# Mutating a minibinder against a DUF211 domain-containing protein

The target was a DUF211 domain-containing protein from Thermoprotei.

Target sequence: MAIRRLVLDVLKPIRGTSIVDLAERISKLDGVEGVNISVTDMDVETMGLMIIIEGTSLNFDDIRKMLEEEGCAIHSIDEVVSGNRIIEGKIKDDL

Starting minibinder sequence: SLRERAEAMARAFIENYEEAEEIVEEFREEFREIRDENRDRLREFFRIMKDEVQDALERGELPLSRQEMYILLEFFIQRLLES

Backbone model:
């Protein structure tokens, strides 16, 4: 069984890798097929991000460690989908 | 004042965001001076600046999406912090 989708609430420092570079690095991780990063908030030192990751076999520890190496902190895990296929949730229908 | 300086940078962004390096060069020294004073003043400077840009976006004065605004702001601040 494999994790197929993660939705993460992430804090990223402004001083460091850019959002664009972060997206590229996540997308190159083994088992990742796609990444969507949206900014939810920003101040001069940090950005709040919603990161959606989909793939065939996501390794949460690898994703977490890579984010921490970039100075990011995972504030919350908002969605996890595991199995042979993605089972759609209704989280986004309300907004 | 801090507010006037933040509003001036916001105006420059709203009017010239396509000329990123010119804005960075114009405000580099001022940004450095505020940063060196203390972190609370730098945070307030950026908050005022961001609020003005966001207000202009909401009024339709910028042909940018909200996400494009954030990406450009990230770029500008990163370049200013490098100096």
């Amino acid at each position: 069984m494999a994790i197929r989708r993660l939705v993460l609430d992430v804090l990223k420092p402004i001083r460091g890798t850019s959002i664009v570079d972060l997206a590229e690095r996540i997308s190159k991780l083994d088992g990742v097929e796609g990444v969507n990063i949206s900014v939810t908030d920003m101040d001069v030192e940090t950005m709040g991000l919603m990161i959606i990751i989909e793939g065939t076999s996501l390794n949460f520890d690898d994703i977490r460690k890579m984010l921490e190496e970039e100075g990011c902190a995972i504030h919350s895990i908002d969605e996890v989908v595991s199995g042979n296929r993605i089972i759609e949730g209704k989280i986004k229908d309300d907004l | 004042s801090l507010r006037e300086r933040a509003e001036a940078m916001a105006r420059a962004f709203i009017e010239n965001y396509e000329e990123a390096e010119e804005i960075v060069e114009e405000f580099r020294e001022e940004f450095r001076e505020i940063r060196d004073e203390n972190r609370d003043r730098l945070r307030e400077f950026f908050r005022i600046m961001k609020d003005e840009v966001q207000d202009a976006l909401e009024r339709g004065e910028l042909p940018l999406s909200r996400q494009e605004m954030y990406i450009l702001l990230e770029f500008f601040i990163q370049r200013l912090l490098e100096s």

Every structure and effect on binding described here came from computational prediction, so each is a plausible estimate and none is a measurement.

1. R43K exchanged one positive side chain for another on binder helix 3, where the arginine formed a salt bridge with the target's E45. The mutant ranked about level with the starting design, which remained the parent sequence, the best design so far and the basis for the next mutation. K43 kept the salt bridge, and both it and the binder's R39 now rested against E45. Either positive residue seemed adequate here.

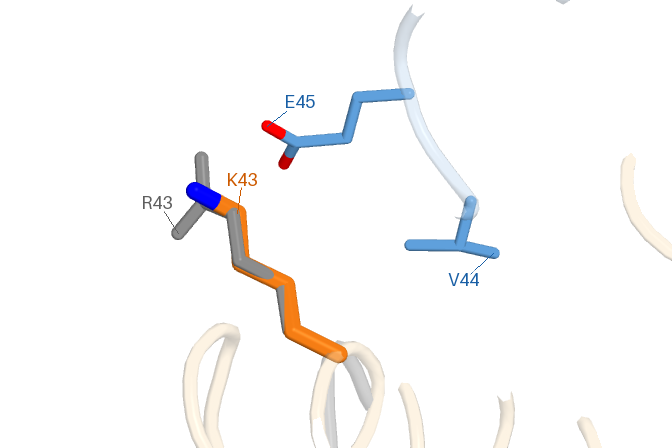
R43K is shown near target V44 and E45, with the old side chain in gray, the new one in orange and the target's residues in blue. Each close-up shows one of several predicted models, with close polar atoms joined by dashes; the discussion ignores those that don't recur across predictions.

2. K50I put a branched hydrophobic residue on helix 3 in place of a lysine that only grazed the target's M42. This mutant ranked lower and was dropped. I50 made only glancing contact with target M42 and D43, while the binder's F46 lost its packing against both. The isoleucine may have disturbed this neighbor, one helical turn away, without offering much in return.

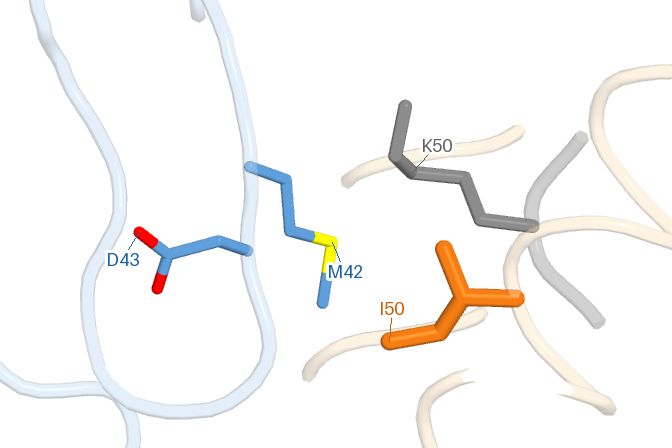
K50I is shown beside target M42 and D43.

3. E74K reversed a charge on helix 4. The glutamate formed a salt bridge with the target's K12, lay against target S18, I19 and M47, and hydrogen-bonded to the I19 backbone. The mutant ranked far lower, so E74 stayed. No reliable bound arrangement was predicted. A lysine would probably repel K12, and its side chain cannot accept a hydrogen bond from a backbone NH.

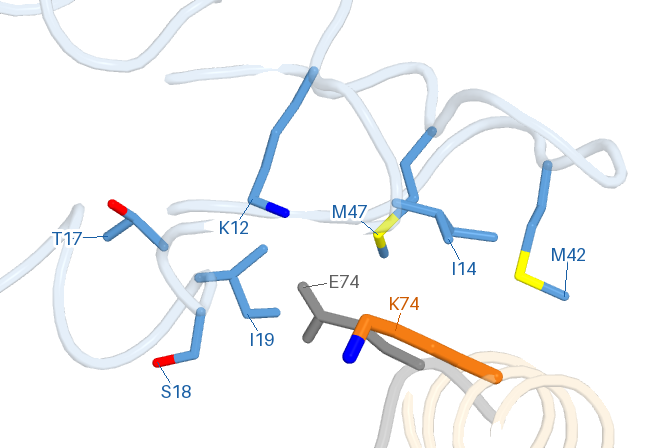
E74K is shown among target residues including K12, S18, I19 and M47.

4. L81Y placed a tyrosine near the end of helix 4, where leucine touched the target's R15. It ranked higher and became the parent sequence. Y81 kept the R15 contact, reached target I14 and V44, and hydrogen-bonded to the V44 backbone. The binder's F31 also came against V44. Tyrosine likely suited this spot because its ring could span two target loops while its hydroxyl supplied a polar contact that leucine could not.

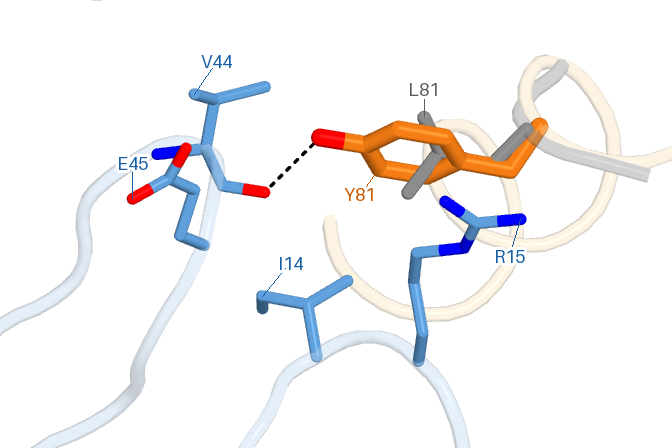
L81Y is shown with target I14, R15, V44 and E45.

5. E74I substituted a hydrophobic side chain for the glutamate that paired with target K12 and bonded to the backbone of target I19. The result ranked far below the parent sequence and was discarded. The prediction gave no dependable placement of the binder, leaving no new contacts to interpret. Presumably a nonpolar surface could not replace the charge pair and hydrogen bond.

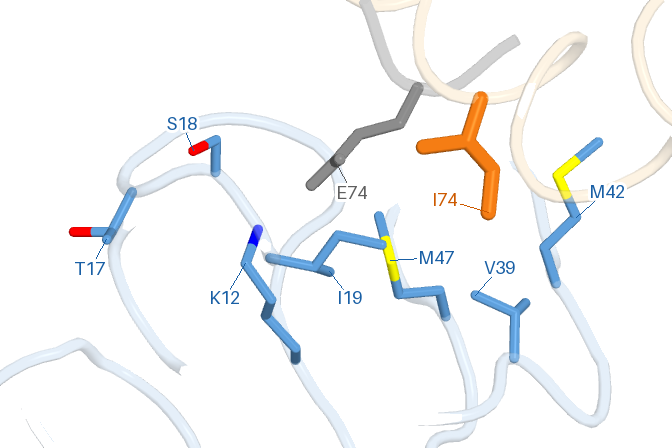
E74I is shown with nearby target residues, including K12, S18, I19 and M47.

6. Y70L replaced an aromatic residue on helix 4 that lay against the target's V39 and M42. This mutant ranked far lower, and the tyrosine was retained. L70 still touched both residues, but binder Q67 lost its packing against V39, and binder E74 lost its contact with target S18 and its hydrogen bond to target I19. A new salt bridge from binder K50 to target D41 and a contact from E74 to target I14 did not compensate. The larger ring may have held helix 4 in a position that served its neighbors.

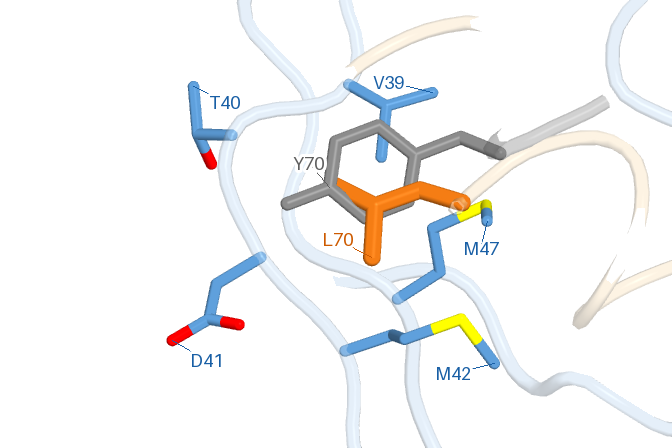
Y70L is shown with target V39, T40, D41, M42 and M47.

7. I77L changed the branching of a helix 4 side chain that touched the target's I14. The mutant ranked higher, giving a new parent sequence with both L81Y and I77L. L77 contacted target V44 as well as I14. Leucine branches farther from the backbone and generally suits helices better than isoleucine, and either property could have helped. The gain came even though binder R35 now sat near the similarly charged target R15.

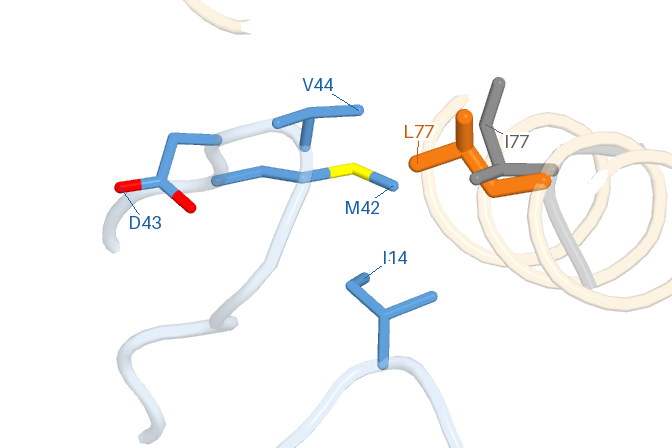
I77L is shown with target I14, M42, D43 and V44.

8. E74D kept the negative charge but removed one carbon from the side chain that reached target K12, S18, I19 and M47. It ranked far lower and was not kept. D74 touched only M47, with neither the salt bridge nor the backbone hydrogen bond. Binder Q78 also lost its packing against target I14 and its bond to the target's G16 backbone. Binder Y70 gained contacts with target T40 and D41, and binder R35 no longer sat close to target R15. Charge alone was apparently insufficient without the length to deliver it.

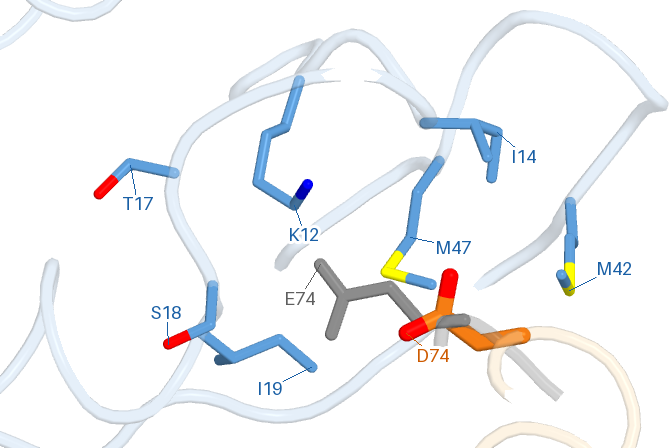
E74D is shown among target residues including K12, I14, I19 and M47.

9. E52A removed a charge from a helix 3 position that had no consistent contact with the target. The ranking was essentially unchanged, and the parent sequence stood. A52 did not engage the target either, which probably explained the lack of effect.

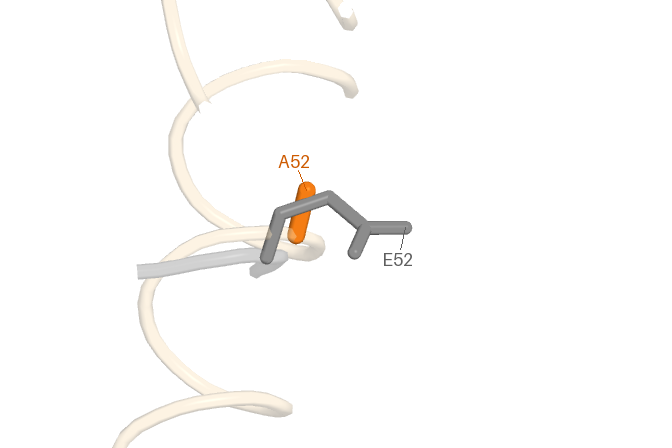
E52A is shown with no target residue close enough to draw.

10. R5K swapped positive residues on helix 1, at a position with no lasting target contact. The mutant ranked about the same and was not carried forward. K5 also stayed out of the interface. Binder R39 stopped packing against target E45, a contact present in the current parent sequence, which suggested that this packing mattered little.

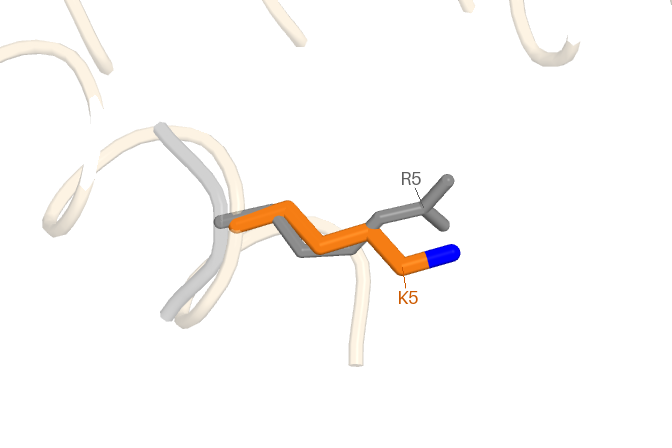
R5K is shown without any target residue in range.

11. E44D shortened an acidic side chain on binder helix 3 that had no regular partner on the target. Mutant and parent sequence ranked alike, so the glutamate remained. D44 found no partner either. The same substitution had been very costly at binder position 74, suggesting that a mutation is only as conservative as its surroundings allow.

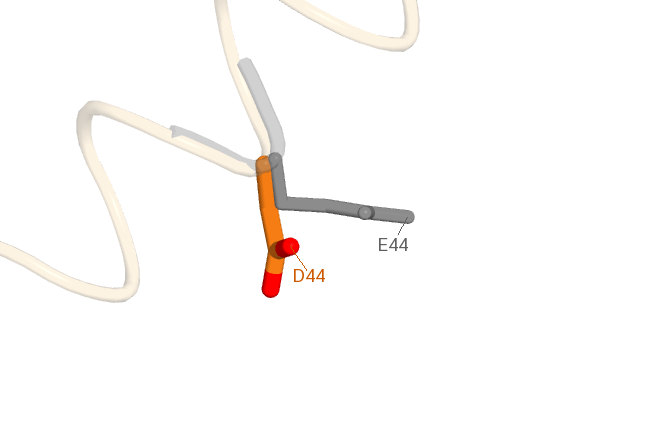
The binder's E44D is shown, with the target too distant to be drawn.

12. E74Q preserved the length but removed the charge of the residue that bonded to target K12 and the target's I19 backbone. The mutant ranked far lower and was set aside. Q74 instead hydrogen-bonded to the backbone of target I14 and touched I14 and target M47, while binder R35 was no longer near target R15. Taken with E74D, this implied that the site needed negative charge and reach together.

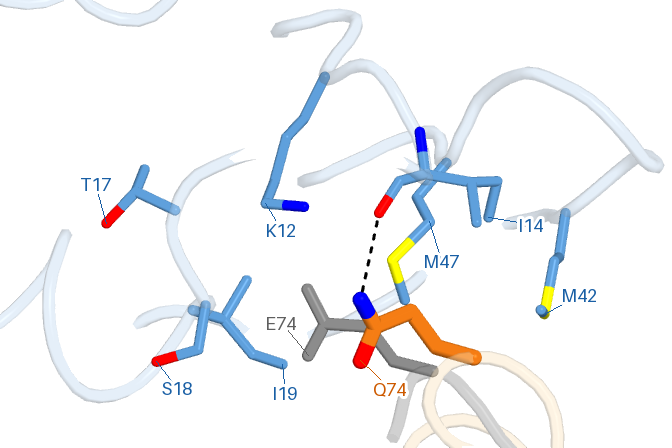
E74Q is shown near target residues including K12, I14, I19 and M47.

13. L72A trimmed a helix 4 leucine that made no persistent contact with the target. It ranked on a par with the parent sequence, which was retained. A72 made no such contact either. Although this helix carried much of the interface, position 72 probably faced away from the target.

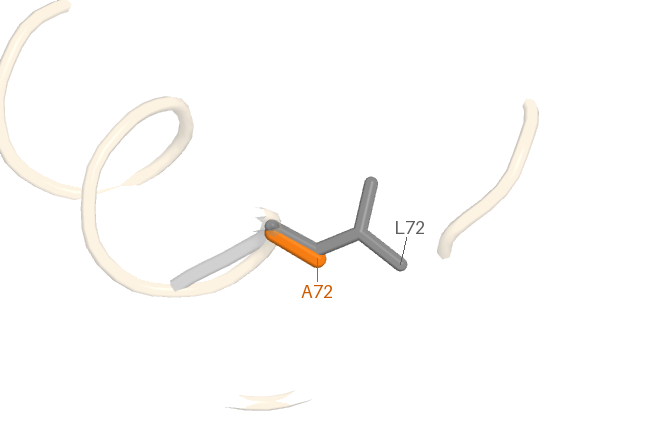
L72A is shown with no target residue near enough to include.

14. I71V removed a carbon from another helix 4 residue without a stable target contact. The ranking hardly moved, and I71 stayed. V71 likewise formed no stable contact, so the extra carbon appeared to contribute little to predicted binding.

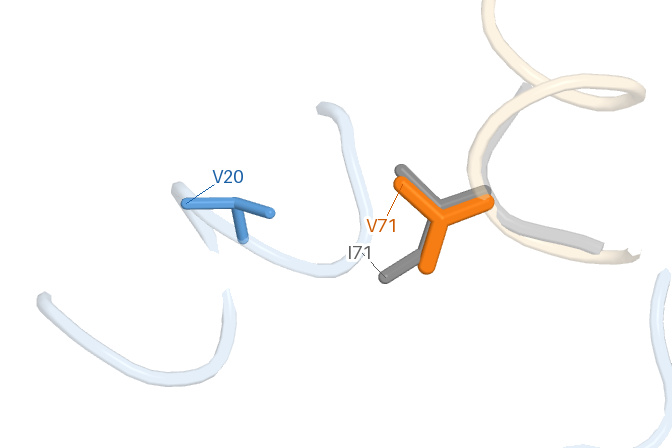
I71V is shown near target V20.

15. R43K was made again, now in the parent sequence containing L77 and Y81, where the arginine still formed its salt bridge with target E45. The mutant ranked about the same and was not adopted. This time K43 leaned against target V44 and made no salt bridge. The loss may have been tolerated because binder R39 still paired with E45.

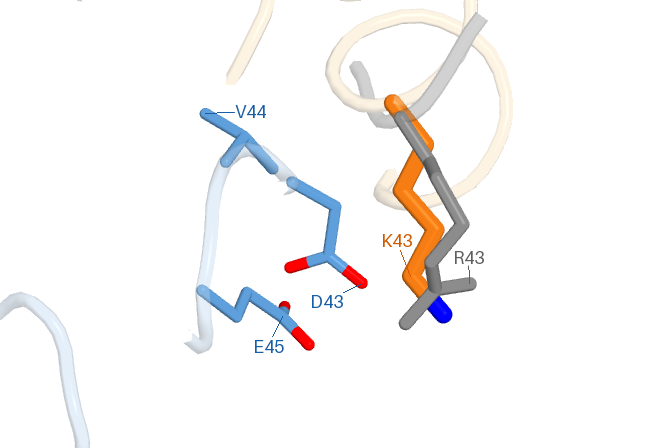
R43K is shown with target D43, V44 and E45.

16. E74W introduced a large aromatic ring in place of the glutamate that engaged target K12, S18, I19 and M47. It ranked lower, leaving the parent sequence in place. W74 lay against target I14, S18 and M47 and hydrogen-bonded to the I14 backbone, while binder Q78 lost its own bond to that backbone. Binder Y70 gained a contact with target D41. The broad ring may have recovered part of what was lost with the bonds to K12 and I19.

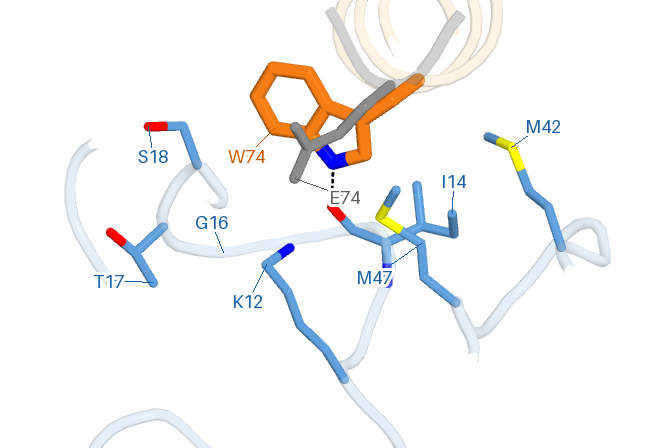
E74W is shown among target residues including K12, I14, S18 and M47.

17. L42D put a short acidic side chain on binder helix 3, where leucine rested against the target's V44. The mutant ranked far lower and was dropped. D42 scarcely reached V44, and binder R39 lost its packing against target E45. The likely cost was the loss of a hydrophobic contact, together with the placement of a charge in nonpolar surroundings.

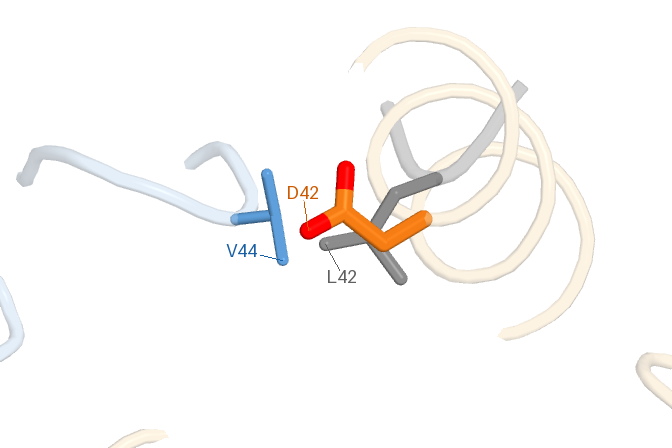
L42D is shown beside target V44.

18. L42W enlarged that same leucine next to target V44 while keeping the position hydrophobic. This too ranked far lower, and L42 was kept. W42 still touched V44, but binder F31 lost its contact with that valine, and binder R39 no longer packed against target E45. A new salt bridge between binder R43 and target D43 did not rescue the mutant. Tryptophan probably crowded the residues around V44, so size seemed to matter here as well as hydrophobicity.

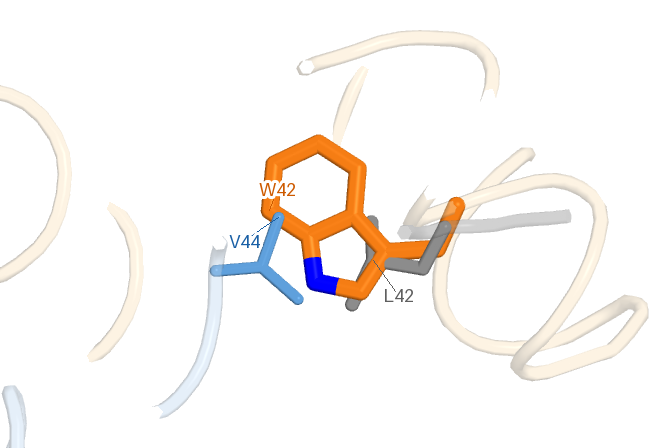
L42W is shown beside target V44.

19. E74F placed a nonpolar ring where glutamate paired with target K12 and hydrogen-bonded to target I19. The mutant ranked far below the parent sequence and was discarded. No trustworthy model of the complex emerged. Phenylalanine could make neither of glutamate's polar interactions, and it also lacks the ring NH of tryptophan, which might partly explain why it fared worse than E74W.

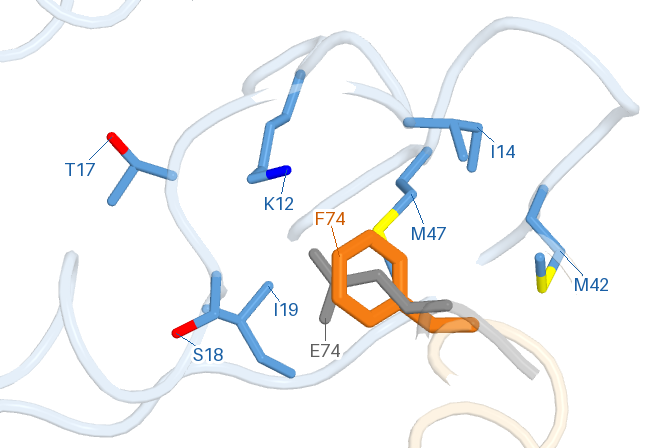
E74F is shown among target residues including K12, S18, I19 and M47.

The best design overall carried I77L and L81Y. It ranked far higher than the starting design, and its interface was predicted with confidence.

Final sequence: SLRERAEAMARAFIENYEEAEEIVEEFREEFREIRDENRDRLREFFRIMKDEVQDALERGELPLSRQEMYILLEFFLQRLYES

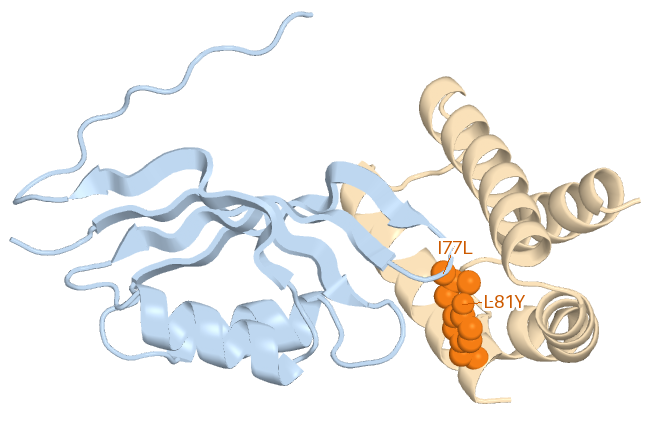
The whole final complex is shown with the target in pale blue, the binder in pale orange and the side chains changed by I77L and L81Y as orange spheres.

The predictions favored a binder with glutamate at position 74, apparently because it had both the charge and the length to pair with target K12 and bond to the target's I19 backbone. They also favored well-fitted hydrophobic side chains around target I14 and V44. Binder L77 touched both, while binder F31, L42 and F46 gathered around V44. Tyrosine at binder position 81 lay against target I14 and R15 and hydrogen-bonded to the V44 backbone. At binder position 70, over target V39 and M42, tyrosine was strongly preferred to leucine.

Other modelled contacts were never tested by mutating the residues that made them. Binder Q67 bonded to the backbone of target V39, binder Q78 bonded to the backbones of target I14 and G16, and binder F46 and L73 covered target M42. Binder R39 paired with target E45 alongside binder R43, where lysine served about as well as arginine.

For predicted binding, the changes to avoid were shortening, neutralizing or reversing the charge of binder E74 or making it hydrophobic, putting an acidic or very bulky residue at binder position 42, and trading Y70 for leucine or K50 for isoleucine. The mutations outside the contact surface made little difference. The gains came from side chains that kept their existing target contacts while reaching neighboring hydrophobic residues.